A methionine lies on the helical surface of this target, an ESX-1 secretion-associated protein from Pseudonocardiaceae. Together with a nearby leucine and phenylalanine, it forms a greasy patch bordered by acidic residues and arginines. The binding effects described here may be plausible, but they and the structures behind them are computed, not measured.

The target sequence: MESDPHVGLARIADVTPRTSAELVSALTRLARMADEWSDVVRGLQEPTRRLVGSAAAASVSMAARRAEEAFLELEMTLGDAQAARRSLPLATPKGEDRRPVV

The starting binder, an 85-residue minibinder: MSLSEFIEEFSDFLNPRFKRVLLKLARFIREATESPSSDPEEERENKERLRYIIERFLRFIPNQDIDERIAERLREFFEEELEAL

Predicted complex (target, then binder):
Amino acid sequence: MESDPHVGLARIADVTPRTSAELVSALTRLARMADEWSDVVRGLQEPTRRLVGSAAAASVSMAARRAEEAFLELEMTLGDAQAARRSLPLATPKGEDRRPVV
Amino acid sequence: MSLSEFIEEFSDFLNPRFKRVLLKLARFIREATESPSSDPEEERENKERLRYIIERFLRFIPNQDIDERIAERLREFFEEELEAL
């Protein structure tokens, strides 16, 4: 269920996050979908080269690269956000960092 | 040693999310290097984008719970990539 990109995207599109936890969850799902999406798109590069041509294959490769970039930005930003919670000098103690880093 | 070989060698010592970041970053760098644009302005923009994401990754490494020796090897690799741009 949770690894099905079609279901995950529809859920995100239907609901505006109201809490930081909901936002983090939505961005995490989007990052995972971008990762999976990029793999699917990249898998089409060679068939596109054979059936359409090299220019079309380059466009497919570019689309995959942009999805990979989106994944990288979201994942690294989420990781930094977790680290920033641990280093806040004054804050609501929401983020007791008892969880191992993933 | 290439980044891909590094990832495979240390796979058991990297958490899955960090490993996935490395795999995509390695692919991102490889594609940018192997598929340059023939338009000089577009290629300049592509190199700026690559510089940005590598610098972003270097700031990301210290926030990760990974072995310091692994972190140092990754910093050295990516600092060399920046110098080559």
């Amino acid at each position: 269920m949770e690894s099905d990109p079609h279901v995950g995207l529809a859920r995100i599109a239907d609901v505006t996050p109201r809490t930081s936890a909901e936002l983090v969850s939505a961005l995490t799902r989007l990052a995972r979908m971008a990762d999976e999406w990029s793999d699917v798109v990249r898998g089409l590069q060679e068939p596109t080269r054979r059936l359409v041509g090299s220019a079309a294959a380059a466009s497919v490769s570019m689309a995959a690269r942009r999805a990979e970039e989106a994944f990288l930005e979201l994942e690294m930003t989420l990781g930094d956000a977790q680290a920033a919670r641990r280093s806040l000098p004054l804050a609501t103690p929401k983020g007791e960092d008892r969880r191992p880093v993933v | 040693m290439s980044l891909s070989e590094f990832i495979e060698e240390f796979s058991d010592f990297l958490n899955p999310r960090f490993k996935r970041v490395l795999l995509k970053l390695a692919r991102f760098i490889r594609e940018a290097t192997e598929s340059p644009s023939s338009d000089p302005e577009e290629e300049r923009e592509n190199k700026e984008r690559l510089r940005y994401i590598i610098e972003r990754f270097l700031r990301f490494i210290p926030n990760q719970d990974i072995d310091e020796r692994i972190a140092e090897r990754l910093r050295e690799f990516f600092e060399e990539e920046l110098e080559a741009l």

The methionine is the target's M76, covered at the start by binder residues I53, R56, F57 and F60 of helix 3. From helix 2, the binder's V21, K24 and L25 meet the target's L72. Every mutation is in the binder and is made on the parent sequence, meaning the best design so far.

Design 1 alters the binder by F6→L and N15→S. Its predicted grip on the target stays about as it was. Position 6, in helix 1, has no lasting contact with either side chain. In the loop, N15 only grazes the target's V101, so serine has little to give up.

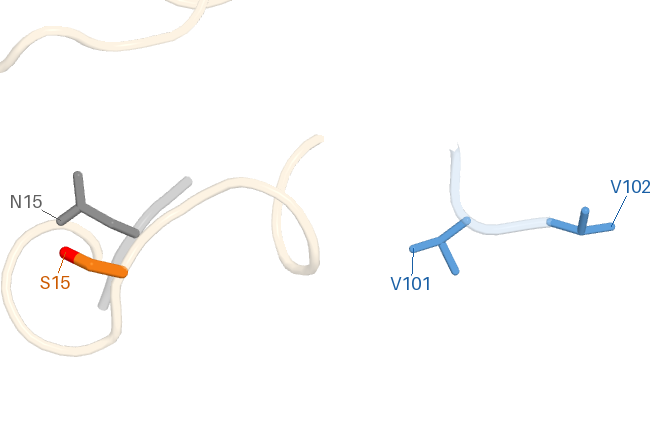
N15→S near target V101 and V102, with the old side chain gray, the new one orange and target residues blue. Throughout, dashed lines are the polar contacts of just the one model drawn; the discussion ignores those that don't recur across predictions.

Under R17→D and D65→F, in design 2, predicted binding is essentially unaffected. In helix 2, R17 loses its salt bridge to the target's E75, and the aspartate merely brushes Q82. The binder's R20 switches from D35 to E75, which may compensate. In the loop, F65 finds the target's R86, without net benefit.

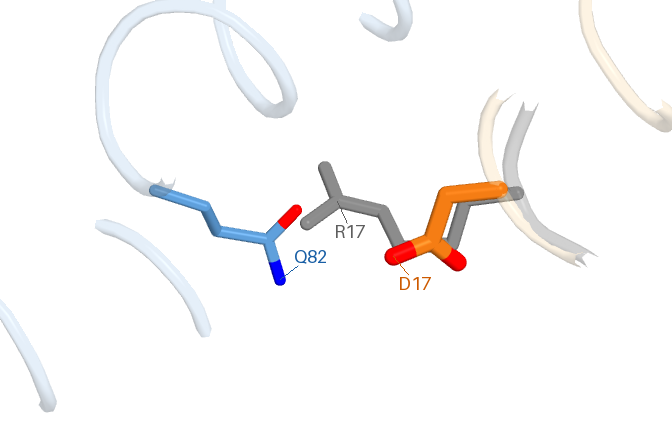
R17→D near target Q82, with the old binder laid onto the new pose.

Should V21→I and S38→L be made, as in design 3, recognition of the target is predicted to improve. Valine at 21 rests against the target's L72 and E75, and isoleucine, one carbon larger, also reaches M76. Loop position 38 has no steady contact before or after. Fuller coverage of the greasy patch is the likelier explanation, though the mutations are not tested separately. This becomes the parent sequence.

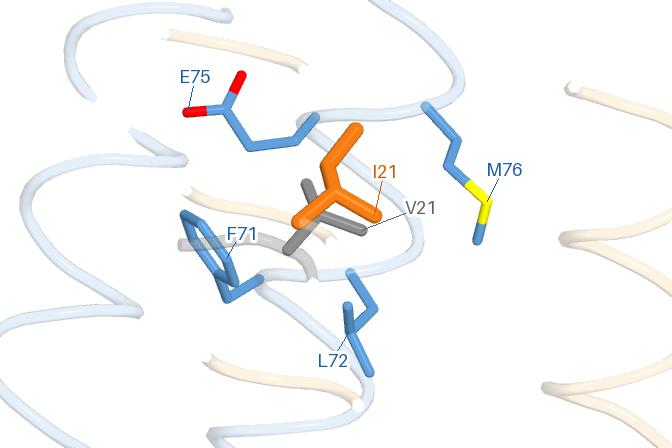
V21→I among target F71, L72, E75 and M76.

Carrying I21→R and F28→E, design 4 forms a predicted interaction far weaker than that of the parent sequence. No reliable bound arrangement emerges, so the explanation must come from the old contacts. Arginine brings a long, charged side chain to the spot beside the target's L72 and M76. Glutamate replaces a helix 2 ring lying against R65, E68 and E69, where the two acids could repel it.

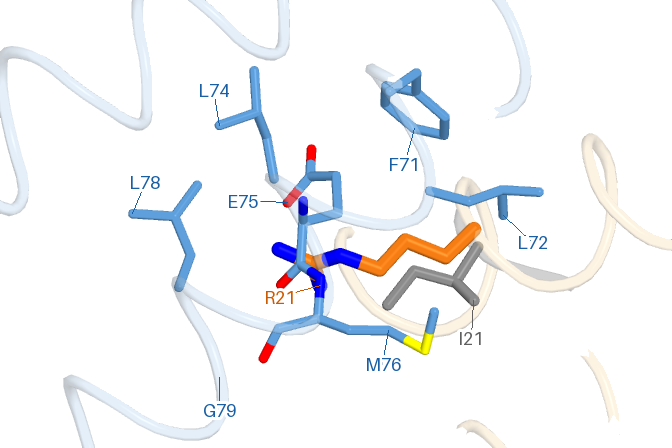
I21→R laid onto the earlier design's pose, near target L72, E75 and M76.

In design 5, N46→Y and F57→T, both in helix 3, are expected to weaken the complex severely. Tyrosine settles against the target's R65, which asparagine hardly reached, but the small, polar threonine keeps only a glancing contact with M76. The binder's L25 also leaves L72, and its R27 loses a salt bridge to D39. Uncovering the methionine probably costs more than the tyrosine can repay.

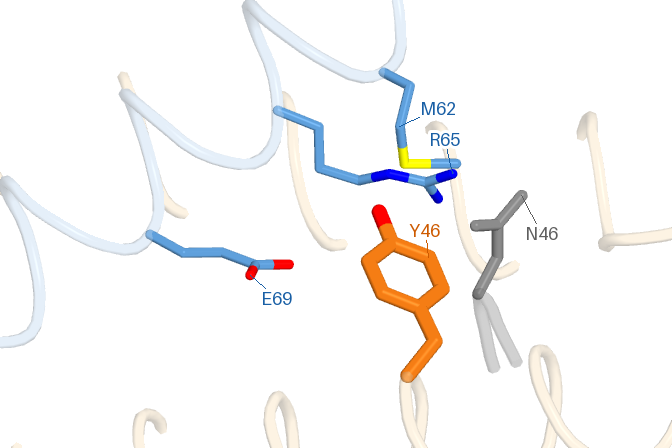
N46→Y beside target M62, R65 and E69.

Engineered into the parent sequence, I21→P and E42→L loosen the modelled binding of design 6. Position 42, in helix 3, touches the target's M62 either way. Proline contacts F71 and E75 but gives up L72 and M76, and the binder's K24 slips off L72 too. Proline also lacks the backbone NH that a helix uses for hydrogen bonding, so local distortion is a reasonable suspect.

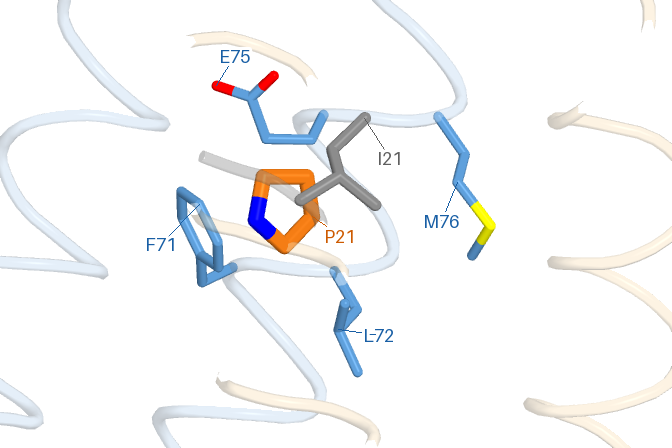
I21→P beside target F71, L72, E75 and M76.

Design 7 changes the binder by K24→R and F60→Y. Its predicted hold on the target tightens. Lysine at 24 pairs with the target's D35 and D39, whereas arginine pairs with D35 and E68, staying against F71 but releasing S38 and L72. Its broad guanidinium group is well suited to spanning carboxylates. Tyrosine keeps the ring's contacts with M76 and G79 and extends to D80. Either mutation could be responsible, and both pass into the new parent sequence.

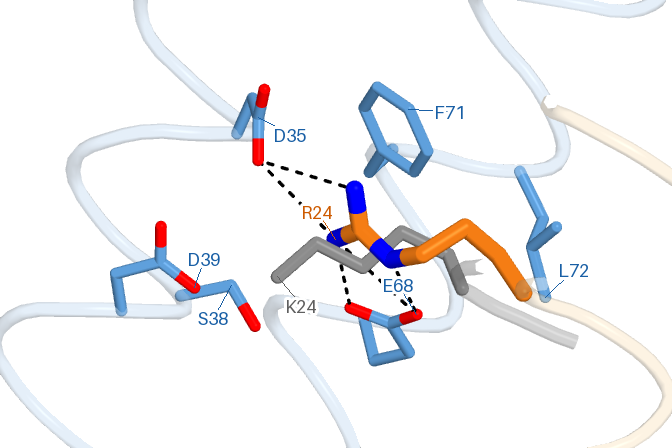
K24→R among target D35, S38, D39, E68, F71 and L72.

With R17→K and N46→D, design 8 shows little change in predicted binding. Lysine keeps the hydrogen bond that R17 now makes to the target's Q82 but loses E75 and L78. Aspartate stays against M62 and trades asparagine's hydrogen bond to R66 for salt bridges with R65 and R66. A gain might be cancelling a loss here, or neither change may matter much.

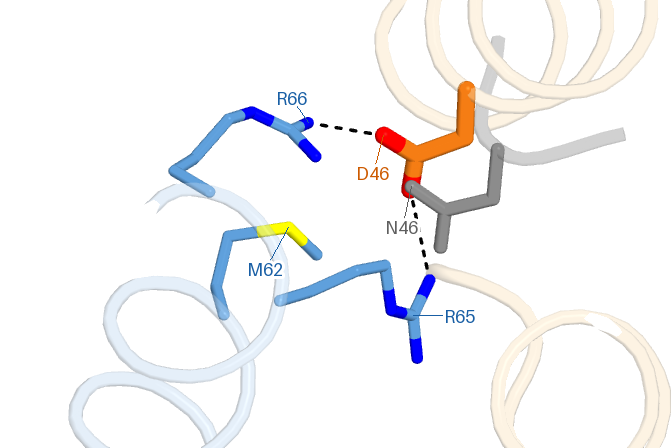
N46→D beside target M62, R65 and R66.

If E5→D and N46→D are made, giving design 9, predicted recognition continues largely unaltered. Position 5, in helix 1, is out of contact, so this is a cleaner test of D46. The salt bridges to the target's R65 and R66 form again, yet bring no clear advantage. Charged groups must shed water to pair up, which may consume most of the gain.

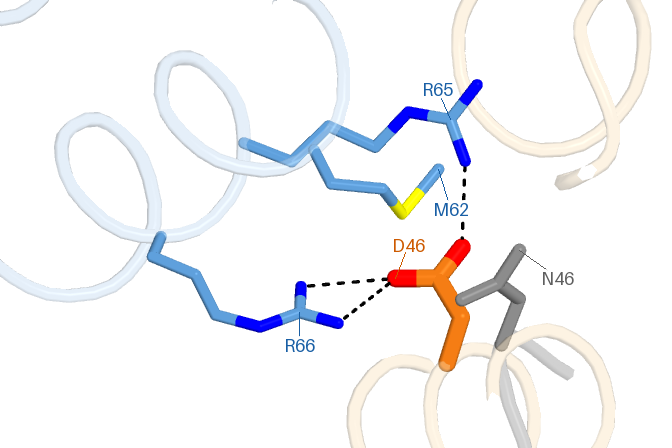
N46→D with target M62, R65 and R66.

Design 10, carrying R24→E and Y60→D, has a computed interaction much weaker than the parent sequence's, and no dependable binding position is found. Glutamate puts negative charge where arginine bridged the target's D35 and E68. Aspartate removes the ring from M76 and G79 and places another negative charge near D80. Repulsion is plausible at both sites, but their shares cannot be separated.

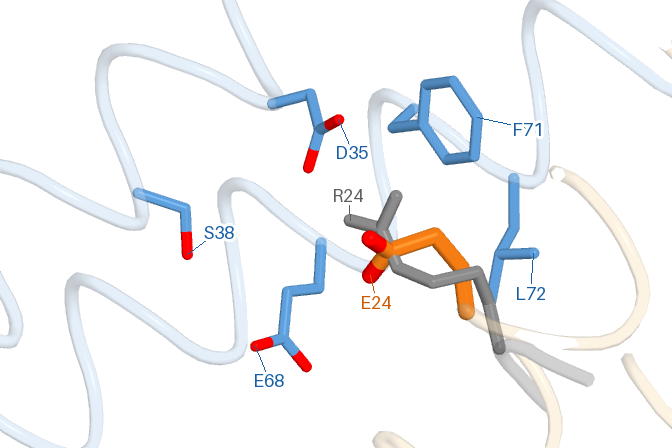
R24→E laid out against target D35, S38, E68, F71 and L72.

In design 11, N46→D and N63→H are expected to leave the complex about as stable as before. D46 again pairs with the target's R65 and R66. In helix 3, histidine gives up asparagine's hydrogen bond to D80 and only skims D80 and A83. That peripheral bond therefore seems dispensable, at least alongside D46.

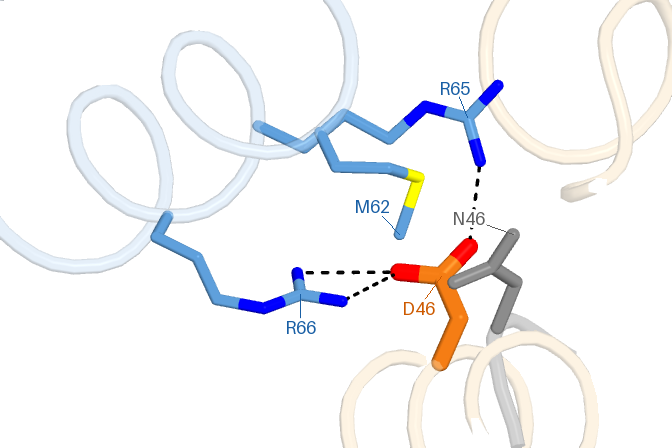
N46→D next to target M62, R65 and R66.

Introduced together in design 12, L25→H and R56→V sharply loosen predicted binding. Histidine still meets the target's L72, but offers a polar ring to a nonpolar partner. Valine retains contact with M76 but cannot replace arginine's salt bridges to E73 and D80. The whole binder shifts, and its R24 loses E68. The damage could come from either mutation or both.

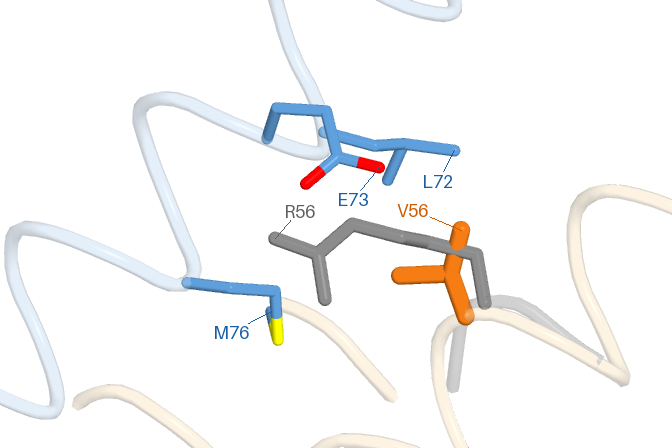
R56→V near target L72, E73 and M76, with the old binder laid onto the new pose.

Design 13 alters helix 2 by E31→D and A32→V. The modelled grip is kept much as it was. The shorter acid exchanges a salt bridge with the target's R42 for a salt bridge and a backbone hydrogen bond with R65. Valine leans on R65, which alanine scarcely reached. This edge apparently accepts either arginine as a partner.

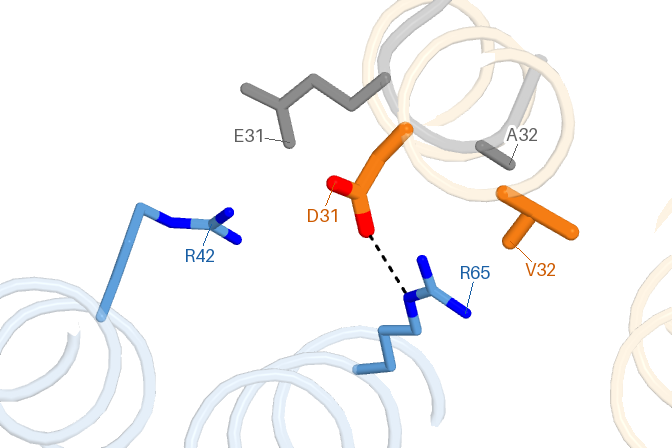
E31→D and A32→V beside target R42 and R65.

Under I21→T and Y60→F, in design 14, binding is predicted to be about the same. Threonine touches the target's L72, E75 and M76 only lightly, while phenylalanine keeps M76 and G79 and lets go of D80. The contacts do not explain why these losses cost so little. The result cautions against treating I21 or the tyrosine hydroxyl as essential, even though each arrived in an improved design.

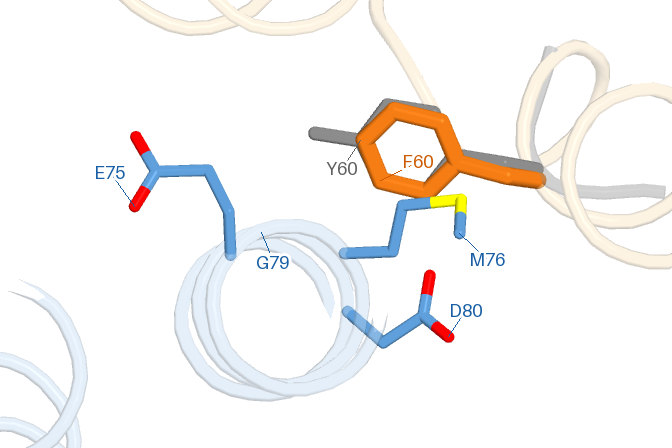
Y60→F beside target E75, M76, G79 and D80.

Should F28→Q and R49→W be made, as in design 15, predicted recognition remains at about the same level. Glutamine replaces the ring's broad contact with hydrogen bonds to the target's E68 and the backbone of R65. In helix 3, tryptophan swaps a salt bridge to E69 for a hydrogen bond and removes a positive charge from beside R66. Position 28 can evidently do without a ring here, which hints that any harm from the earlier glutamate comes from its charge.

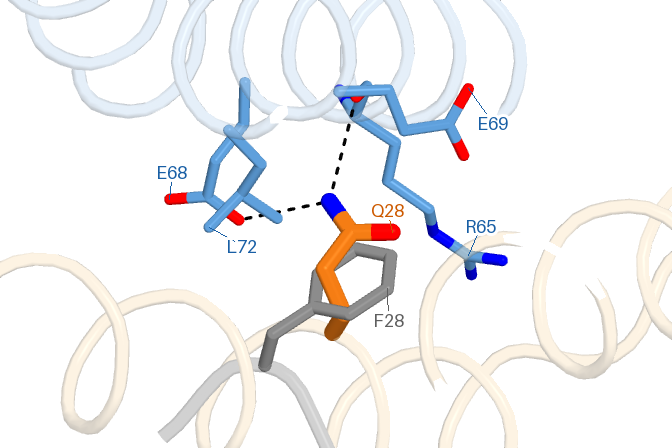
F28→Q among target R65, E68, E69 and L72.

Carrying N46→G and R56→L, design 16 forms a weaker predicted interaction than the parent sequence. Glycine loses the target's M62 and R66 and tends to destabilize helices. Leucine lies against E73 and M76, but the salt bridges to E73 and D80 are gone. Both designs that replace R56 fare worse, which suggests its charge matters, although each includes another suspect mutation.

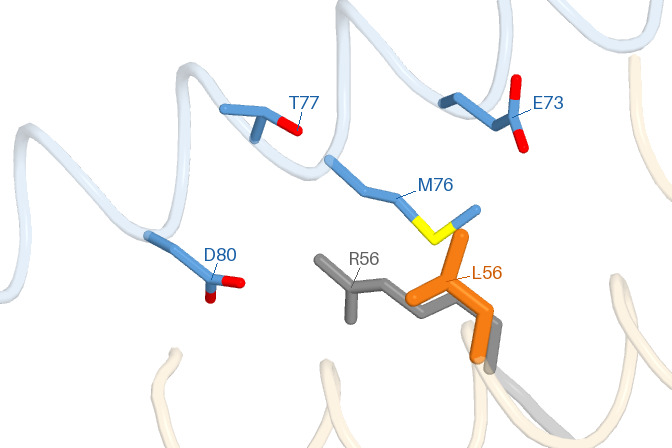
R56→L beside target E73, M76, T77 and D80.

The best design overall is design 7, which carries V21→I, K24→R, S38→L and F60→Y. It is predicted to bind far better than the starting binder, with a confidently modelled interface.

Its sequence: MSLSEFIEEFSDFLNPRFKRILLRLARFIREATESPSLDPEEERENKERLRYIIERFLRYIPNQDIDERIAERLREFFEEELEAL

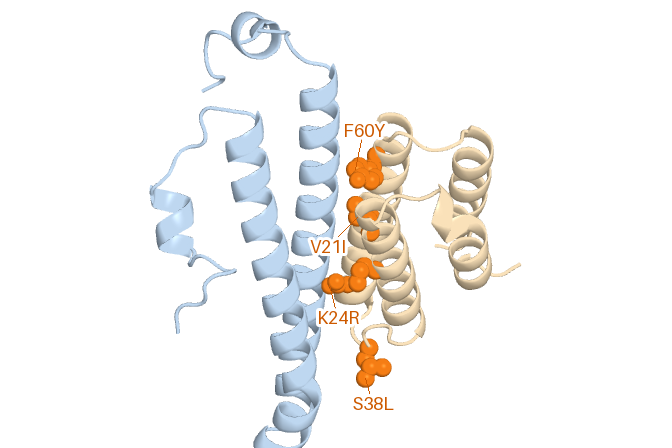
The final complex, with the target pale blue, the binder pale orange and the side chains that differ from the start as orange spheres.

For this target, the predictions favor nonpolar cover over L72 and M76, supplied by the binder's I21, L25, I53 and F57 and by an aromatic ring, tyrosine or phenylalanine, at 60. Position 21 accommodates compact, branched side chains, including threonine. Around this core they favor positive charge, with R24 facing the target's D35 and E68, and R56 facing E73 and D80. The margins are more forgiving: binder positions 17, 31, 32, 49 and 63 accept substitutions, 28 accepts glutamine, and extra salt bridges from 46 bring no clear gain.

The changes to avoid, bearing in mind that all were tested in pairs, are acids at binder positions 24, 28 or 60, arginine or proline at 21, polar replacements at 25 or 57, and loss of the arginine at 56. Tyrosine and glycine at 46 and leucine at 42 also appear only in designs predicted to bind more weakly.